# Substitutions in a nanobody against rubrerythrin

The target was rubrerythrin from Clostridia.

Target sequence: MDSNNMMNTRDCLQRAWNNSMELVRDFEMYSKNIDDSKVSSTFKKMAEEQGMMAHNLRELFNQYDSQQK

Starting nanobody, numbered sequentially along the chain: QVQLVESGGGLVQAGDSLTLSCAASGRTSSIYTMGWFRQHPGKEREFVASIRLSDGSTYYADSVKGRFTISRDDVKNMVYLQMNSLKPEDTAVYYCAAILDDLLILLPSLMDYWGQGTQVTVSS

In silico complex, binder last:
Amino acid sequence: MDSNNMMNTRDCLQRAWNNSMELVRDFEMYSKNIDDSKVSSTFKKMAEEQGMMAHNLRELFNQYDSQQK
Amino acid sequence: QVQLVESGGGLVQAGDSLTLSCAASGRTSSIYTMGWFRQHPGKEREFVASIRLSDGSTYYADSVKGRFTISRDDVKNMVYLQMNSLKPEDTAVYYCAAILDDLLILLPSLMDYWGQGTQVTVSS
């Protein structure tokens, strides 16, 4: 049951995981390059939070993918 | 699971060089990036250097650029930190760490595995 209108569970997990990691990399980059200490530290904290979400999605994806294959 | 074991720490004088080694064992094929952190007395762990295992890309903290070099030996599953021109402010416990996601600029809270740490002391 694959269709263009309905992403299967594996695709949802993989896309969410990939997008989360892209945000982690972006937030870390912003944290390193921004001079304003409040803004910089906020992005660093957001990178950590987004990274925890990415980790959870990675674990779900790995568990789901191994069961399908 | 992955196990990381550091070696090579010790007491040296300012200006000396020292090489730290990190041996990885277990399910090492899942590691994307390895790196080094250090912890000064009473401080949080801070990033030192990292190397992405797929392509050898490296990243360094500003405080160590030009003095420290991270490298790898894929055959032995080893990562090295060559520390030259050591200063008293480099005194710290150095930790090897590994992450299972594609991240080169490492954050301590996101690391999947840590070594036990090795003490480096640089006397003036």

All structures were predicted, and each effect came from comparing computed interfaces rather than from measurement.

## The CDR3 loop against the target helices

Leu107Ile, in the nanobody's CDR3, was predicted to weaken binding. Leu107 had rested against target Glu28, Lys44, Ala47 and Glu48, whereas the variant could not be placed reliably. Isoleucine is similarly hydrophobic but branches nearer the backbone, so shape probably mattered here.

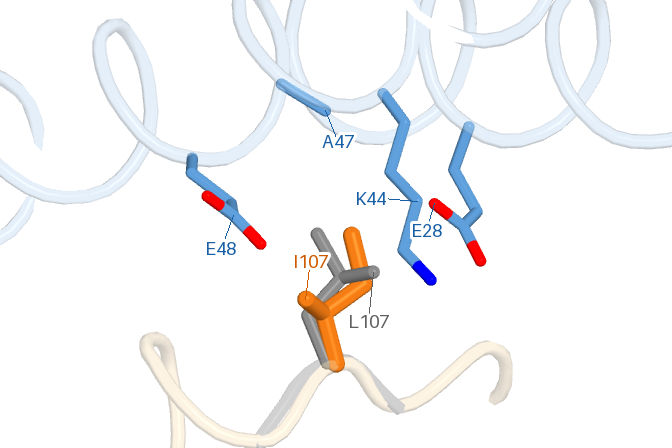
Leu107Ile laid onto the earlier pose, with the old side chain gray, the new one orange and target Glu28, Lys44, Ala47 and Glu48 blue. These views use one predicted model apiece and draw its polar contacts as dashes; the text follows the consensus of the predictions, so the two can differ.

The CDR3 pair Asp101Ala/Leu103Val also weakened predicted binding. Asp101 had formed a salt bridge with target Arg58, hydrogen-bonded to Trp17 and packed against Met21 and Arg58, while binder Leu103 met target Val24. No dependable pose emerged, and either the lost charge or the shorter hydrophobic side chain could have been responsible.

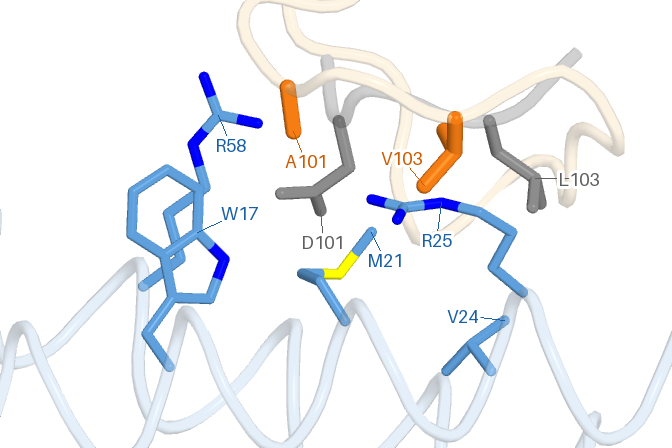
Asp101Ala/Leu103Val with target Trp17, Met21, Val24, Arg25 and Arg58.

With Leu106Asn, binding was predicted to weaken. This CDR3 leucine had only grazed target Glu28, and the variant's placement was uncertain, so the contacts did not explain the loss.

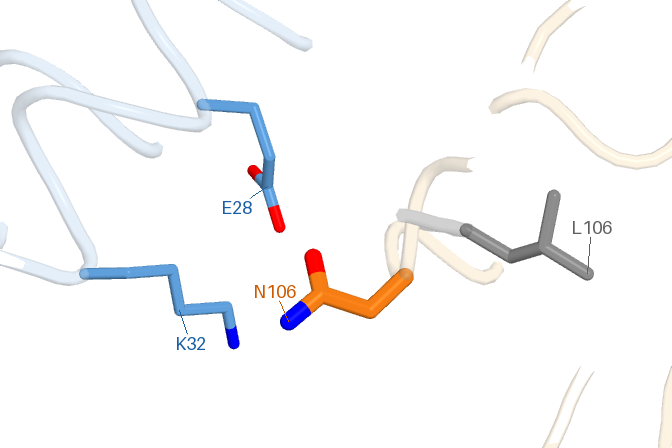
Leu106Asn laid onto the earlier pose, near target Glu28 and Lys32.

Asp101Asn was predicted to weaken binding too, and gave no reliable pose. Asparagine keeps the size of aspartate and can hydrogen-bond, but it cannot form a salt bridge with target Arg58. This suggested that the charge itself mattered.

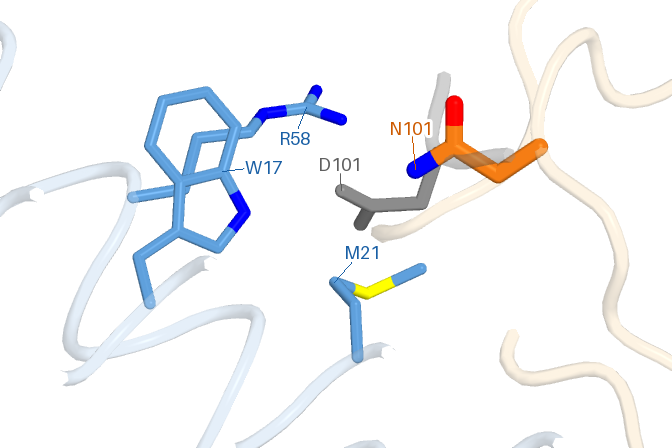
Asp101Asn with target Trp17, Met21 and Arg58.

Ser109Glu, also in CDR3, was predicted to strengthen binding, and this design replaced the starting nanobody as the current lead. Serine had brushed target Glu48, and glutamate made similarly light contact with target Met52, but the whole pose shifted. Binder Arg52 gained a salt bridge with target Glu28, and binder Thr58 a backbone hydrogen bond with target Lys32. Binder Asp102 exchanged its backbone hydrogen bond with target Arg25 for a salt bridge.

Packing was lost between binder Leu100 and target Arg58, and between binder Leu107 and target Glu28. The benefit probably came from the rearranged interface more than from any contact of Glu109 itself.

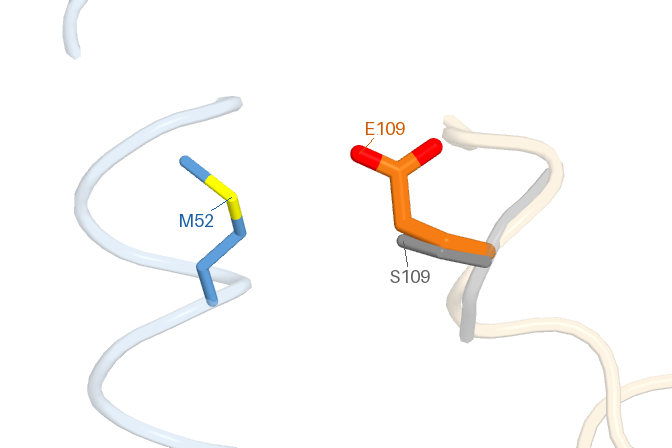
Ser109Glu near target Met52, with the old binder laid onto the new pose.

Made on the current lead, Leu100Phe weakened predicted binding. Leu100, in CDR3, now made only marginal contact with target Arg58. An aromatic ring can stack on arginine, but the variant gave no trustworthy pose to support such an interaction.

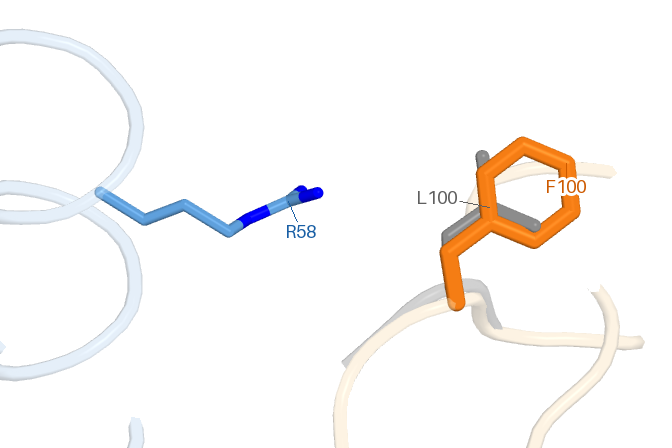
Leu100Phe laid onto the earlier pose, beside target Arg58.

## CDR2 and the CDR3 contact surface

Thr58Pro/Leu110Asn was predicted to weaken binding greatly. In CDR2, Thr58 had made the backbone hydrogen bond with target Lys32, while Leu110 in CDR3 lay against target Met52 and His55. The variant had no well-defined pose. Proline restricts the backbone and asparagine removes hydrophobic surface, so either substitution might have done the damage.

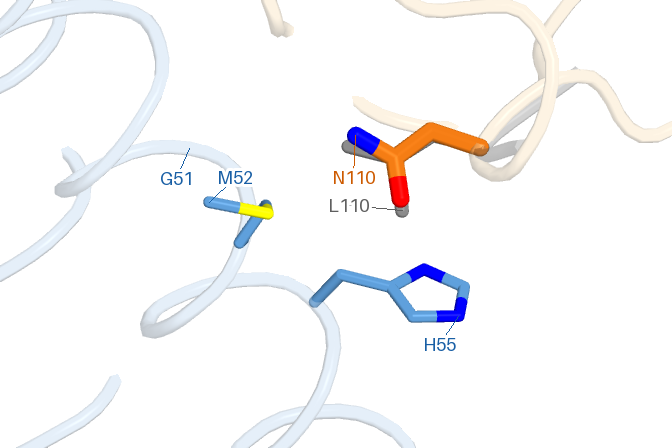
Leu110Asn laid onto the earlier pose, with target Gly51, Met52 and His55.

Binding was predicted to weaken with Ser57Ile in CDR2. Serine and isoleucine both only skimmed target Lys32, and elsewhere binder Ile105 lost its packing against target Glu48. The larger side chain apparently added nothing locally while disturbing the seating of CDR3.

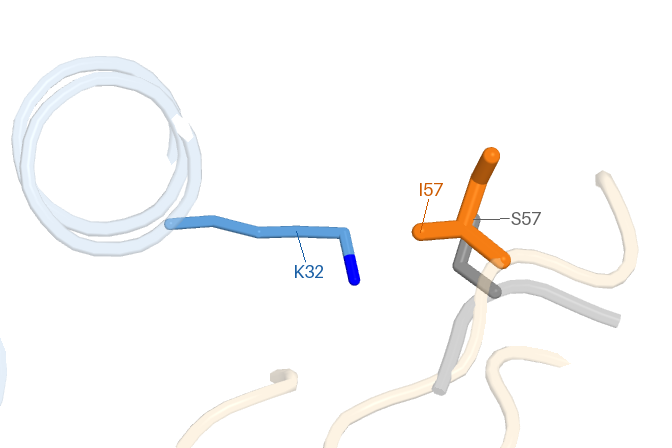
Ser57Ile beside target Lys32.

Asp102Arg, in CDR3, sharply weakened predicted binding. Aspartate had formed a salt bridge with target Arg25, and the variant could not be positioned with confidence. Reversing the charge probably turned an attraction into a repulsion.

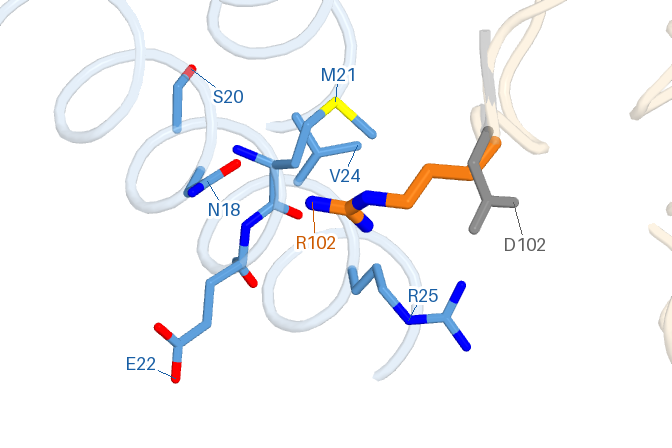
Asp102Arg laid onto the earlier pose, with target residues including Met21, Glu22, Val24 and Arg25.

Leu107Phe was also predicted to weaken binding greatly. In the current lead, Leu107 fitted against target Glu48 and Met52, but no reliable arrangement was found with phenylalanine. A broad, rigid ring may have fitted poorly on a surface that accommodated leucine.

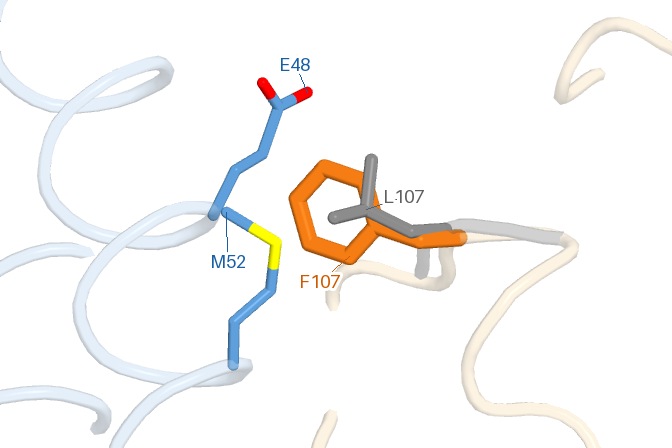
Leu107Phe laid onto the earlier pose, with target Glu48 and Met52.

For Leu107Tyr/Glu109Gln, the prediction was weaker binding. The design replaced the leucine lying on target Glu48 and Met52 and neutralized the glutamate at the edge of Met52, leaving the pose unresolved. The loss was smaller than with phenylalanine alone, for reasons the contacts did not reveal. It was consistent with a preference for leucine, although the two substitutions could not be judged separately.

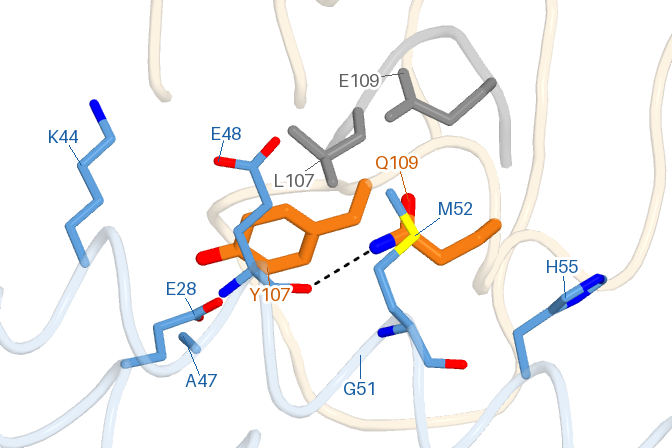
Leu107Tyr/Glu109Gln with target residues including Lys44, Glu48, Met52 and His55.

## Around target Arg58 and Lys32

Leu100Ser was predicted to weaken binding. It put a small polar group where leucine had lightly touched target Arg58, and the pose became uncertain. Both a larger and a smaller residue had now fared worse, so Leu100 may have helped to shape CDR3, a role its sparse target contact would not show.

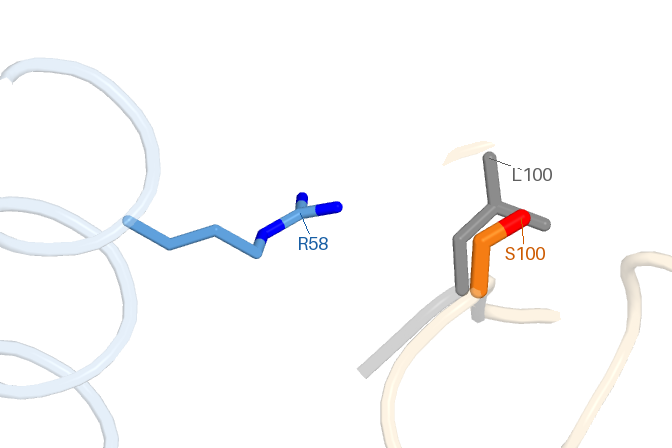
Leu100Ser laid onto the earlier pose, beside target Arg58.

Asp101Ser weakened predicted binding by a large margin. In the current lead, Asp101 hydrogen-bonded to target His55 and both packed against and formed a salt bridge with target Arg58. The variant gave no dependable pose, plausibly because a short, neutral hydroxyl side chain could not replace the carboxylate.

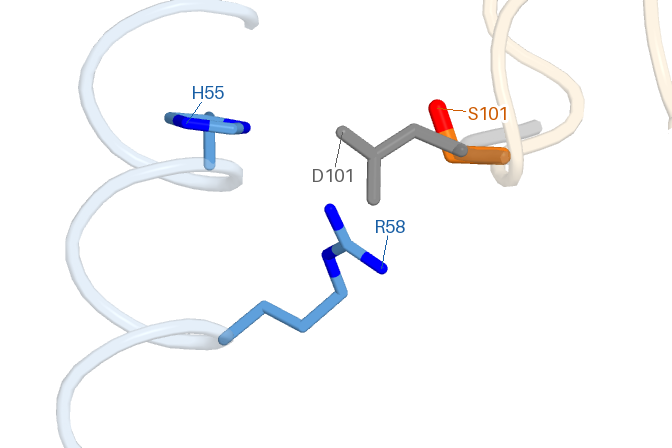
Asp101Ser laid onto the earlier pose, with target His55 and Arg58.

Asp101Leu was likewise predicted to weaken binding severely, and its placement was unclear. Leucine has a branched outline like aspartate, but its side chain can neither hydrogen-bond to target His55 nor pair with the charge of Arg58. Filling the space was apparently not enough.

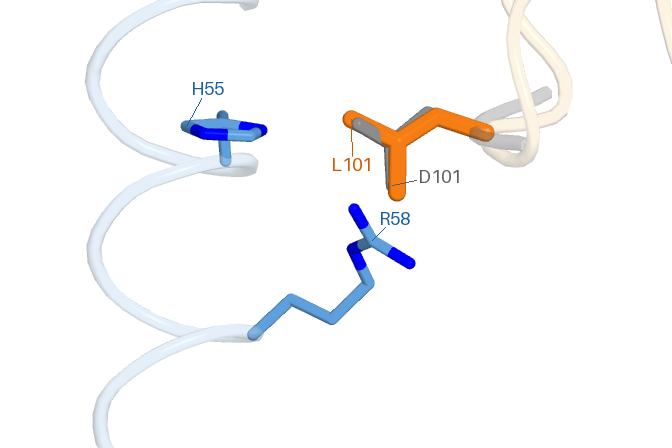
Asp101Leu laid onto the earlier pose, with target His55 and Arg58.

Thr58Trp, in CDR2, was predicted to strengthen binding and joined Ser109Glu in the current lead. Tryptophan kept the backbone hydrogen bond with target Lys32 and added packing against that residue. Binder Tyr59 also gained packing on Lys32, as did binder Ile105 on target Ala47. Lysine carries its charge on a long hydrocarbon stem, which probably offered the aromatic rings a suitable surface.

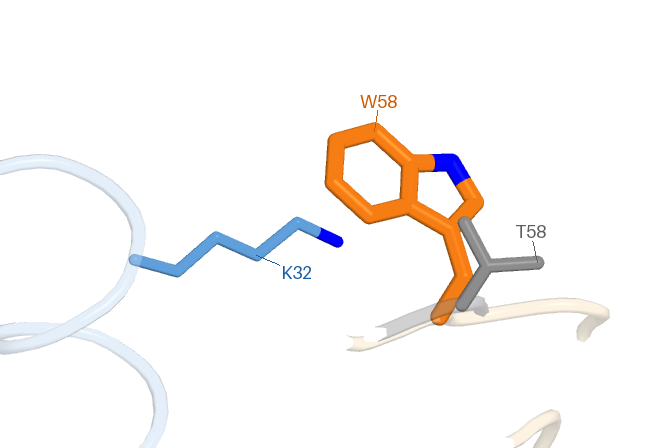
Thr58Trp beside target Lys32.

On this background, Asp101Gly greatly weakened predicted binding. It removed the side chain that had engaged target His55 and Arg58, and no reliable pose remained. Added loop flexibility may have contributed, but loss of the negative charge was common to every replacement at this position.

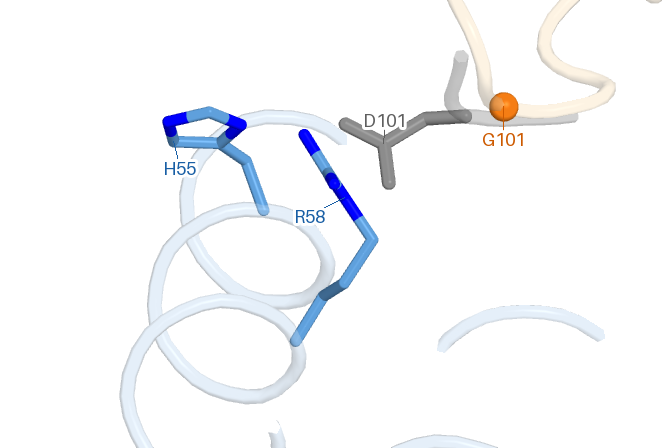
Asp101Gly laid onto the earlier pose, with target His55 and Arg58.

## The hydrophobic residues of CDR3

Ile105Tyr/Asp112Leu was predicted to weaken binding greatly. Ile105 had made a backbone hydrogen bond with target Glu28 and nestled among Glu28, Lys44, Ala47 and Glu48, while binder Asp112 lay just within reach of target Arg58. The variant could not be placed reliably. Tyrosine may have been too bulky, but removing an acid near Arg58 could also have contributed.

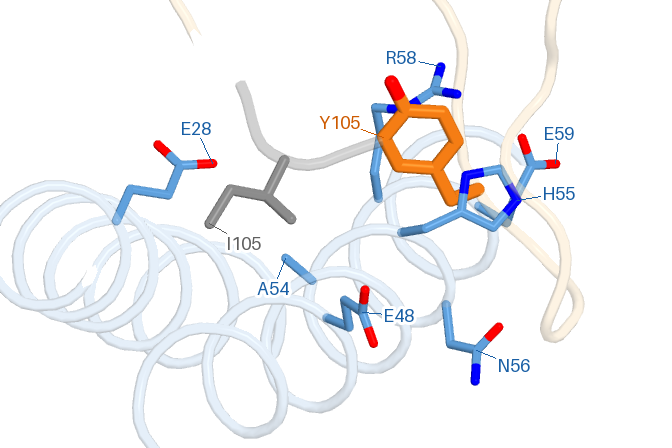
Ile105Tyr laid onto the earlier pose, with target residues including Glu28, Glu48, His55 and Arg58.

Leu103Ile/Leu110Ile was predicted to strengthen binding greatly, and this design became the current lead. Each isoleucine kept the target partners of the leucine it replaced: Met21, Val24 and Gly51 for position 103, and Met52 and His55 for position 110. Binder Asp101 gained packing against target Met21 but lost its hydrogen bond to His55. Binder Tyr59 lost a hydrogen bond to target Ser31, and binder Asp112 came close to the like charge of target Glu59.

These changes did not readily explain so large a gain. Branching nearer the backbone may have improved the fit or steadied the loop, but neither substitution was tested alone.

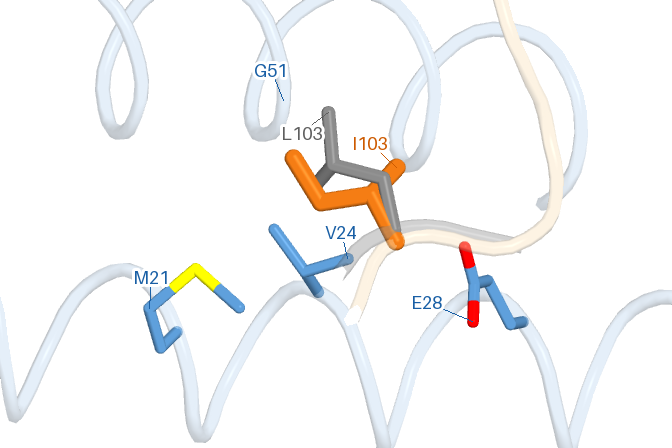
Leu103Ile with target Met21, Val24, Glu28 and Gly51.

## The whole interface

The best design carried Thr58Trp/Leu103Ile/Ser109Glu/Leu110Ile. It had a confidently modelled interface and was predicted to bind far more strongly than the starting nanobody.

Final sequence: QVQLVESGGGLVQAGDSLTLSCAASGRTSSIYTMGWFRQHPGKEREFVASIRLSDGSWYYADSVKGRFTISRDDVKNMVYLQMNSLKPEDTAVYYCAAILDDILILLPEIMDYWGQGTQVTVSS

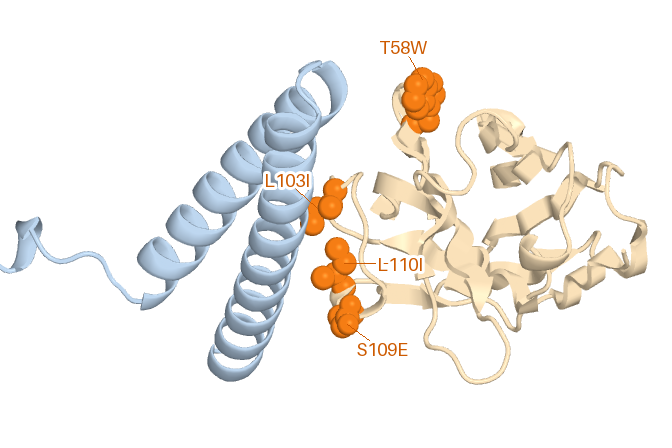
The final complex, with the target pale blue, the binder pale orange and the side chains that differ from the start as orange spheres.

The predictions favored a binder that complemented the charges on the target helices. Binder Asp101 and Asp112 paired with target Arg58, binder Asp102 with target Arg25, and binder Arg52 with target Glu28. Among these, the evidence was strongest for aspartate at 101 and 102. Glutamate was favored at binder position 109, where it ultimately lay against target Met52.

For packing, the predictions favored branched aliphatic side chains in CDR3. Isoleucines at 103 and 110, introduced together, covered the target patches around Met21 and Met52. Ile105 sat among target Glu28, Lys44, Ala47 and Glu48 and, like binder Leu104, made a backbone hydrogen bond with Glu28. Leucine was preferred at binder position 107, and also at 100 and 106 despite little direct contact. In CDR2, the favored arrangement placed Trp58 and Tyr59 by target Lys32.

The predictions argued against neutralizing binder Asp101, reversing the charge of Asp102, putting isoleucine at 57, or replacing Leu107 with isoleucine or an aromatic residue. Thr58Pro/Leu110Asn and Ile105Tyr/Asp112Leu were strongly disfavored, although that evidence applied only to the pairs.